# Changes to a minibinder against bacterial ATPase P

The target was bacterial ATPase P, possibly a single domain of it: MIAINIPGFKSIQATRLVLDYNGTLAIDGLLIPGVKELLDSLAGNMEIHVITADTFRKAEDELRNIECTIVVLTGENQANKKADCISKLGAEKVIAVGNGRNDALMLKNAALGIAVIQQEGASKEAVLNADIICNDIKDALELMQKPLRLIATLRN

The starting minibinder was: MTERERRIERVLKRLEEARKEQEERKEERKKAGEKGYTYSDPAFFYMLYEDGEITKEELLELLARN

In silico complex, binder last:
């Protein structure tokens, strides 16, 4: 669990980390180097859920030895489906990370939303709906272990 | 009762078996101190589709029920 009081923002008691796959954890279907190690370090304190719209087998190959739940969401209305996913987990207990337009609603609704701007870019909707913007997924994941960084960024 | 409906019901039974297997493997990993993933029900249906065991239309029906 990540429990942190951010003056002027809110108190966060998050037990779930919900991550989009493509554009966030992966580029061109391949897990970004260094991400596995950071997820391994977080798995002891957080339930990790990885959302993919791609075929399960591609995500399975890259995530095989990571303690996580692979969630496949296909079809139309992906933004609403991602938001529904975190609602079922308890949105107030979720930290969400994404980059795409269809991540924007879940980033807005999570206890903490993080947008990452990497090789695929980030949609303006994801950026506008996030609480924090990072230019590297590894920095975003490290925030979960560095509460003073979160406080410094978000406090009033 | 249709042949499509029979196939859907057989897949739902296989899903129950897959859930049980995942829980057993999760307990085994915990005892061994190992890391591994689990998957959602939609992921199971998608695996069957990729393996050619169900059609795209059957996949969409299974996803709509869940």

All structures and effects on binding described here were computed, and only experiments could confirm them.

1. In the starting binder, lysine 30 to arginine in helix 1 and leucine 60 to glutamate in helix 3 were together strongly favored by the calculation. Neither position held a steady contact with the target before or after. Elsewhere, binder Glu50 gained packing against target Phe56 and a hydrogen bond to its backbone, while binder Tyr37 lost touch with that residue. The benefit may have been indirect and could not be assigned to either change. This design became the reference, the basis for further changes and comparisons.

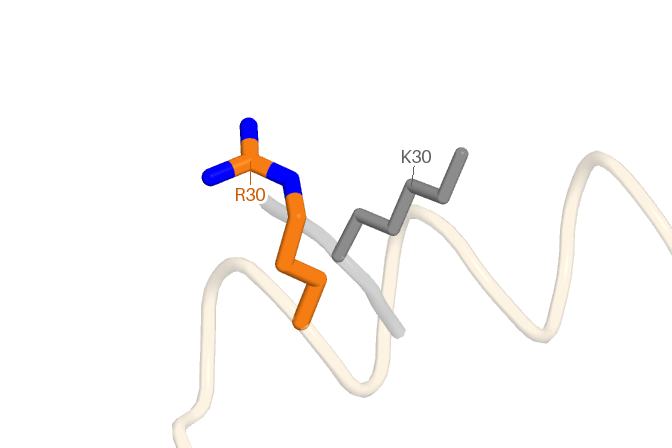
Binder lysine 30 to arginine is shown with the old side chain gray and the new one orange; target residues, blue in close-ups, are too distant to appear here. Each close-up shows one of several predicted models, with close polar atoms joined by dashes; the description keeps to bonds found in a majority of the models.

2. Changing tyrosine 37 to proline, in the loop after the binder's first helix, was predicted to destabilize the complex severely. The tyrosine had lain against target Glu60, Arg64, Cys68 and Ile70, hydrogen bonding to Glu60 and, backbone to backbone, to Ile66. No reliable pose emerged for the variant. Proline has no aromatic ring, hydroxyl or backbone NH, and this particular design may have had too little other support to spare them.

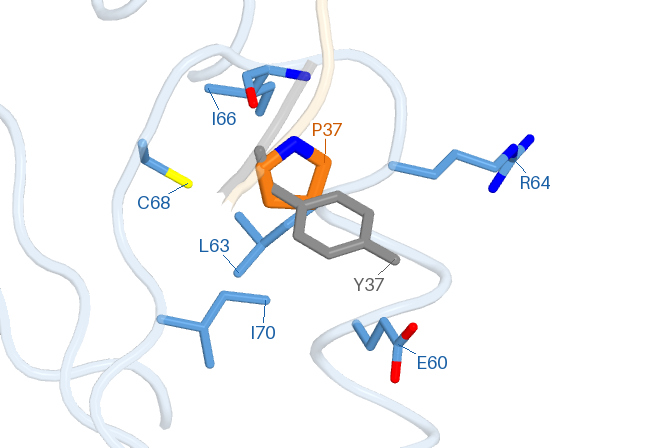
Binder tyrosine 37 to proline is shown near target Glu60, Arg64, Ile66 and Ile70.

3. Alanine 43 to aspartate and aspartate 51 to asparagine, both in binder helix 2, came out far behind in the prediction. Ala43 had nestled against target Phe56 and Val72, and Asp51 had formed a salt bridge with target Arg57. The variant could not be placed with confidence. Either forcing a carboxylate onto a hydrophobic patch or neutralizing the arginine's partner could have been responsible.

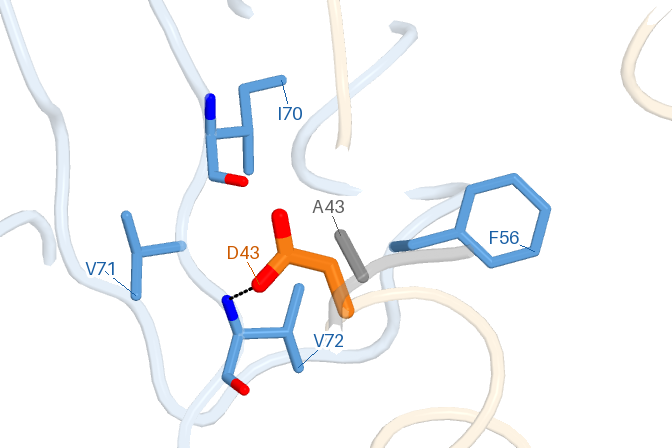
Binder alanine 43 to aspartate appears beside target Phe56, Ile70, Val71 and Val72.

4. The calculation strongly disfavored tyrosine 39 to methionine in the binder's loop combined with methionine 47 to phenylalanine in helix 2. Both original side chains had rested on target Phe56. Although the replacements were hydrophobic, they yielded no trustworthy pose, which suggested that shape mattered around that ring at one or both positions.

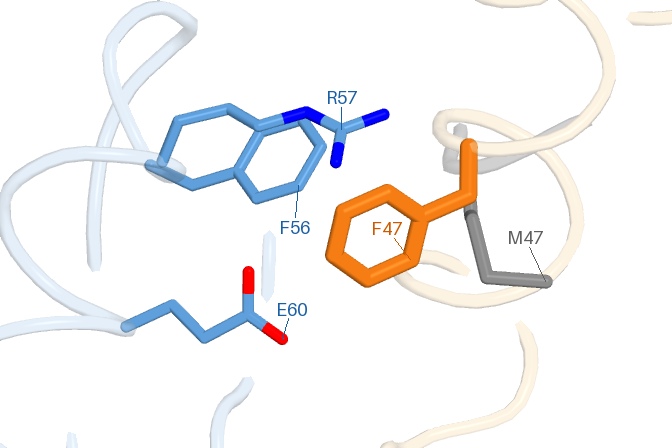
Binder methionine 47 to phenylalanine is drawn with target Phe56, Arg57 and Glu60.

5. Lysine 26 to leucine in helix 1, with glutamate 50 to aspartate in helix 2, was predicted to weaken binding greatly. Binder Lys26 had only grazed target Glu67, whereas binder Glu50 had packed against target Thr55 and Phe56 and hydrogen bonded to the backbone of Phe56 and Arg57. Aspartate, one methylene shorter, may have failed to reach that backbone, but the variant's placement was uncertain and neither change was tried alone.

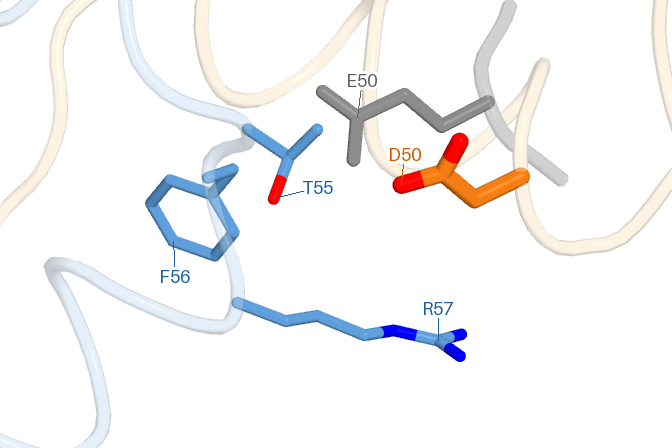
Binder glutamate 50 to aspartate is shown beside target Thr55, Phe56 and Arg57.

6. Leucine 63 to tyrosine, in binder helix 3, was predicted to stabilize the complex substantially. The leucine had made no lasting contact with the target. The tyrosine packed against target Leu73 and Lys81 and hydrogen bonded to the backbone of Val72 and Thr74, as well as to the Thr74 side chain. A long aromatic side chain with a polar tip seemed well suited to this strand end, where nonpolar surface adjoined available backbone groups. Among other shifts, binder Arg29 gained a salt bridge to target Glu67, and binder Tyr39 a hydrogen bond to target Glu60. This design became the reference.

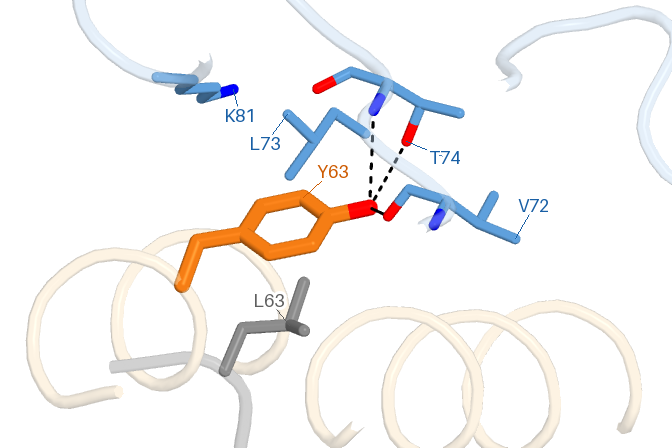
Binder leucine 63 to tyrosine appears with target Val72, Leu73, Thr74 and Lys81.

7. Tyrosine 37 to alanine, together with tyrosine 63 to leucine, was predicted to be highly damaging. Binder Ala37 still touched target Arg64 and Ile70 and made backbone hydrogen bonds, but gave up the contacts with target Glu60, Leu63 and Cys68. Binder Leu63 kept none of the tyrosine's interactions. Since this reversed step 6, position 63 could have explained much of the loss, leaving the cost of the alanine unknown.

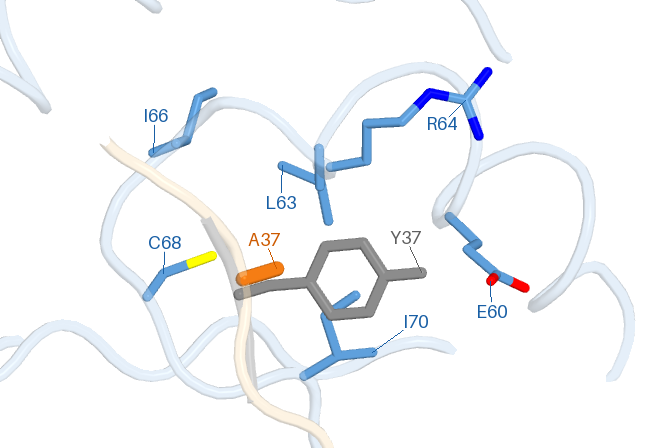
Binder tyrosine 37 to alanine is drawn near target Glu60, Leu63, Arg64 and Ile70.

8. Arginine 29 to methionine in helix 1 and asparagine 66 to phenylalanine at the binder's C terminus were heavily disfavored by the calculation. Methionine could not keep the salt bridge to target Glu67, and the backbone hydrogen bond from binder Gly36 to that glutamate also disappeared, as did the bond from binder Tyr39 to target Glu60. Binder Phe66 retained the backbone hydrogen bond to target Lys88. The lost contacts pointed toward position 29, although an exposed phenylalanine could also have carried a cost.

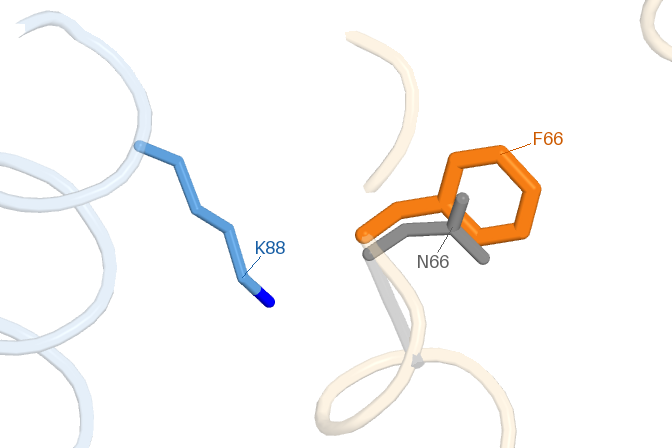
Binder asparagine 66 to phenylalanine is shown next to target Lys88.

9. Tyrosine 37 to tryptophan in the binder's loop came out behind in the prediction. The indole covered the same target residues, Glu60, Leu63, Arg64, Cys68 and Ile70, and the backbone bond to Ile66 survived. However, the hydrogen bond to target Glu60 moved from its side chain to its backbone. The larger ring thus found no new partners and perhaps made a poorer polar contact.

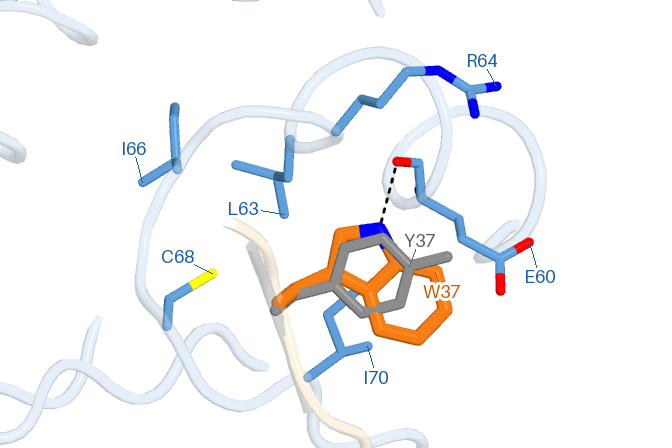
Binder tyrosine 37 to tryptophan appears among target Glu60, Arg64, Cys68 and Ile70.

10. Tyrosine 37 to proline, paired with proline 42 to threonine in helix 2, was predicted to be advantageous. Binder Pro37 kept only the packing against target Arg64 and Ile70, and binder Gly36 and Thr38 lost their hydrogen bonds to target Glu67 and Thr69, respectively. Binder Pro42 had leaned on target Val71 and Leu73; threonine stayed against Leu73 and added a hydrogen bond to the backbone of Val72. That bond, or the support from binder Tyr63 that was absent in step 2, may have made proline affordable at position 37. Both changes were carried into the new reference.

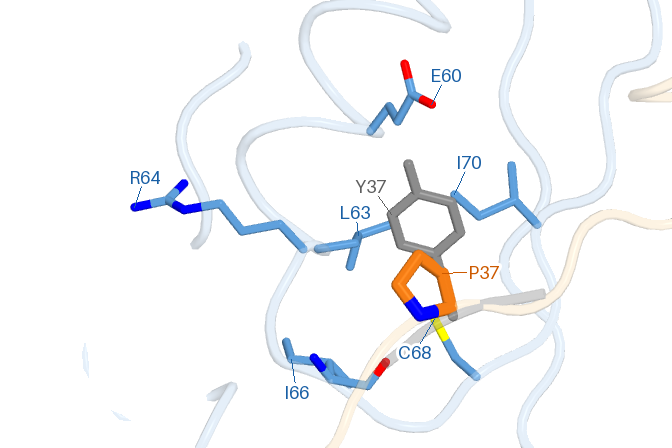
Binder tyrosine 37 to proline is drawn with target Glu60, Leu63, Arg64 and Ile70.

11. Leucine 12 to phenylalanine in binder helix 1 left the prediction essentially unchanged. Neither side chain engaged the target steadily, so the added aromatic surface apparently had nothing to work on. The reference was kept.

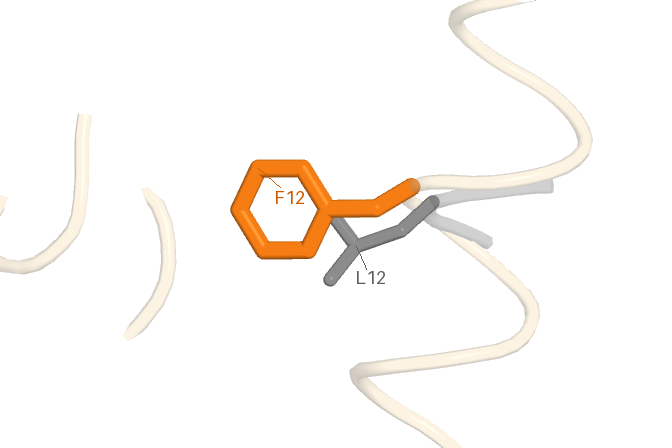
Binder leucine 12 to phenylalanine is shown with no target residue close enough to draw.

12. Glutamate 34 to isoleucine, in the binder's loop, was predicted to be tolerated without benefit. Neither residue had a persistent partner on the target. Binder Thr38 recovered its hydrogen bond to target Thr69, seemingly to little effect, and the change was not retained.

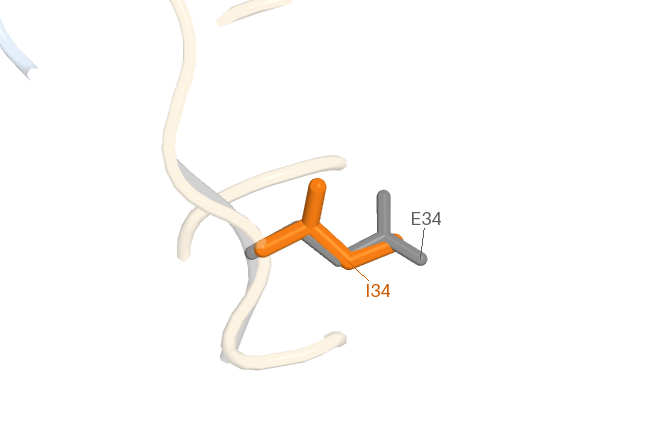
Binder glutamate 34 to isoleucine appears without any nearby target residue.

13. Serine 40 to threonine, in the loop just before binder helix 2, was predicted to weaken binding sharply. Threonine preserved the serine's hydrogen bonds to the backbone of target Ile70 and its packing against Val71. However, binder Thr42 and Tyr63 both lost contact with target Leu73, and Tyr63 lost its bond to the backbone of target Thr74, although binder Glu50 gained packing against target Arg57. The extra methyl group may have crowded a close fit against the target strand and displaced neighboring parts of the binder.

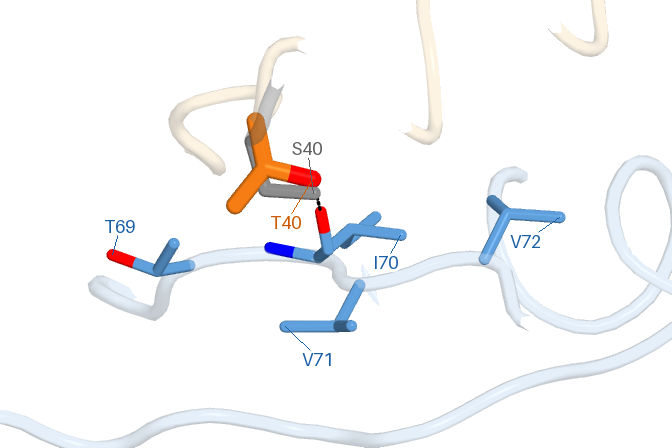
Binder serine 40 to threonine is shown against target Thr69, Ile70, Val71 and Val72.

14. Serine 40 to leucine in the loop, with glutamate 50 to leucine in helix 2, fell far behind in the prediction. The changes removed both the hydroxyl that bonded to the backbone of target Ile70 and the charge that paired with target Arg57, and no dependable pose was found. Crowding at position 40 would agree with step 13, but the two effects could not be separated.

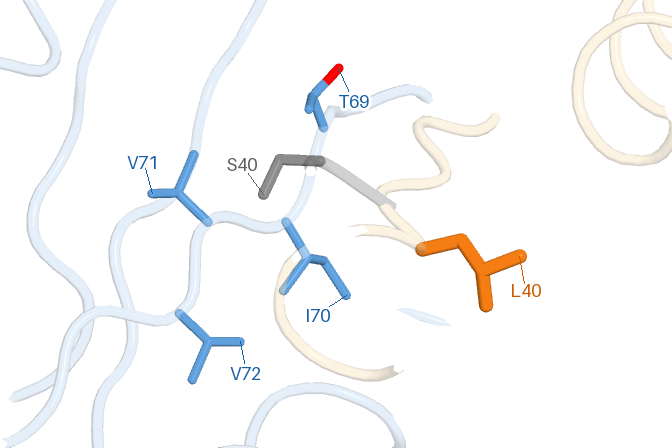
Binder serine 40 to leucine is laid onto the earlier design's pose, beside target Thr69, Ile70, Val71 and Val72.

15. Leucine 12 to phenylalanine and lysine 31 to alanine, both in binder helix 1, came out level with the reference in the prediction. Neither position made steady contact with the target in either form. As in step 12, the bond from binder Thr38 to target Thr69 returned without evident advantage, and the reference stood.

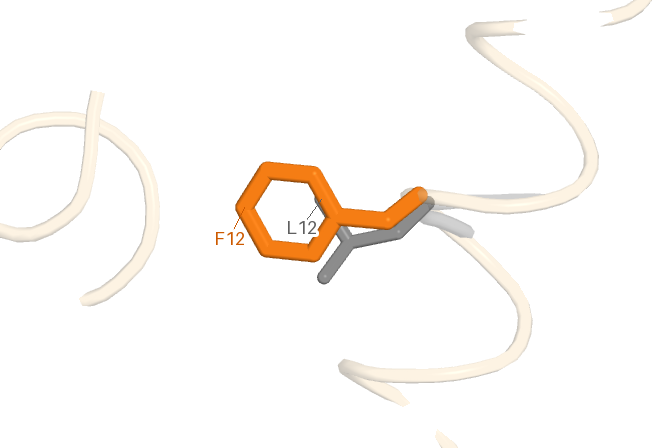
Binder leucine 12 to phenylalanine is drawn with no target residue in range.

16. The calculation was indifferent to glutamate 27 to alanine in binder helix 1. The glutamate had no regular partner on the target and alanine acquired none, so this charge appeared dispensable. The change was not carried forward.

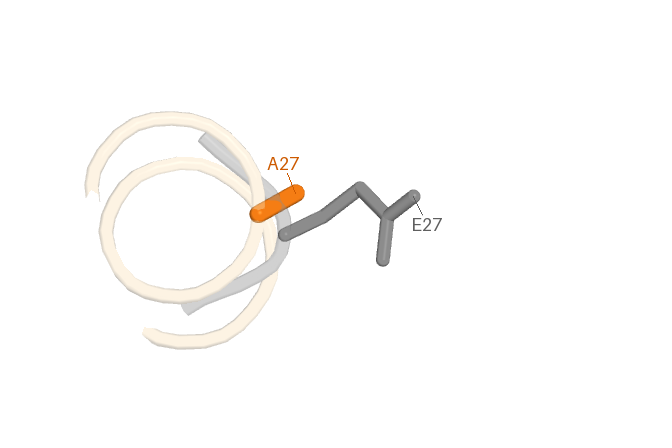
Binder glutamate 27 to alanine is shown with no target residue near enough to include.

17. Arginine 25 to isoleucine together with glutamate 27 to alanine, again in helix 1, was predicted to be neutral. Neither position engaged the target before or after. Binder Arg30 gained a salt bridge to target Glu67 and binder Pro37 reached target Leu63, but these additions brought no clear gain, and the reference was kept.

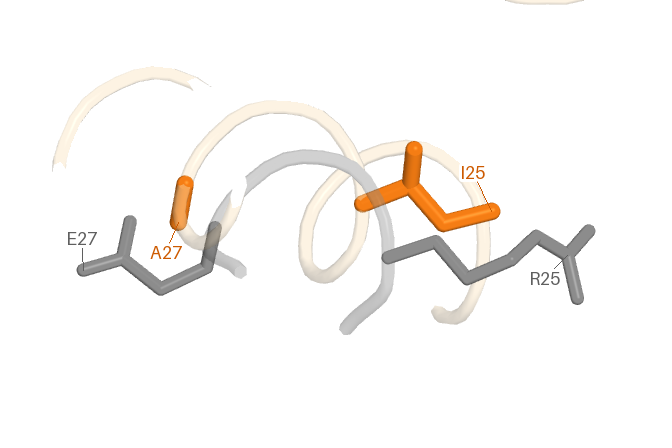
Binder arginine 25 to isoleucine and glutamate 27 to alanine appear without neighboring target residues.

The best design overall came from step 10. It had a confidently modelled interface and was far ahead of the start in the prediction, carrying Arg30, Pro37, Thr42, Glu60 and Tyr63.

Its sequence was: MTERERRIERVLKRLEEARKEQEERKEERRKAGEKGPTYSDTAFFYMLYEDGEITKEELEELYARN

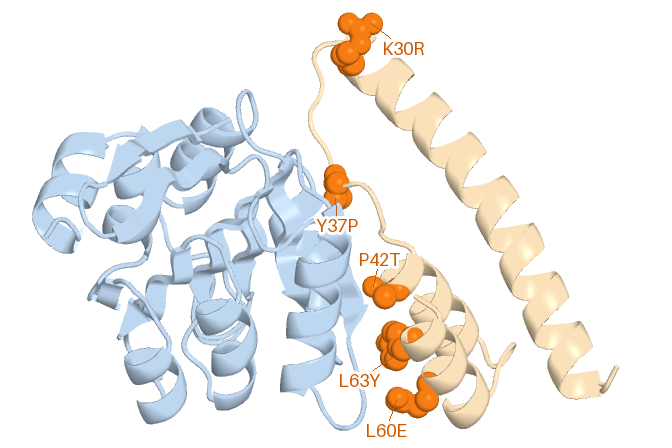
The whole final complex is shown with the target pale blue, the binder pale orange and the side chains that differ from the start as orange spheres.

The predictions favored a binder that followed the target backbone from Cys68 to Thr74 and satisfied its hydrogen bonding groups. Binder Thr38 and Ser40 paired with it through their own backbones, while the side chains of Ser40, Thr42 and Tyr63 added further bonds. The clearest preferences were for tyrosine over leucine at binder position 63 and for the small serine over threonine at 40. At 37, tyrosine was preferred to tryptophan, and proline was favored only in a design that also had Thr42 and Tyr63.

Beside that strand, the favored design covered target Phe56 with binder Tyr39, Tyr46 and Met47, and set the small, nonpolar Ala43 against target Val72. Complementary charges lined the rim, where binder Lys35, Glu50 and Glu60 met target Asp40, Arg57 and Lys81, respectively.

The predictions argued against extra bulk at binder position 40. Less certainly, because the changes came in pairs, they also argued against a charge at 43, reshaping 39 and 47, shortening or neutralizing Glu50, and removing Arg29. The changes tried at 12, 25, 27, 31 and 34, which had no steady contact with the target, made little predicted difference.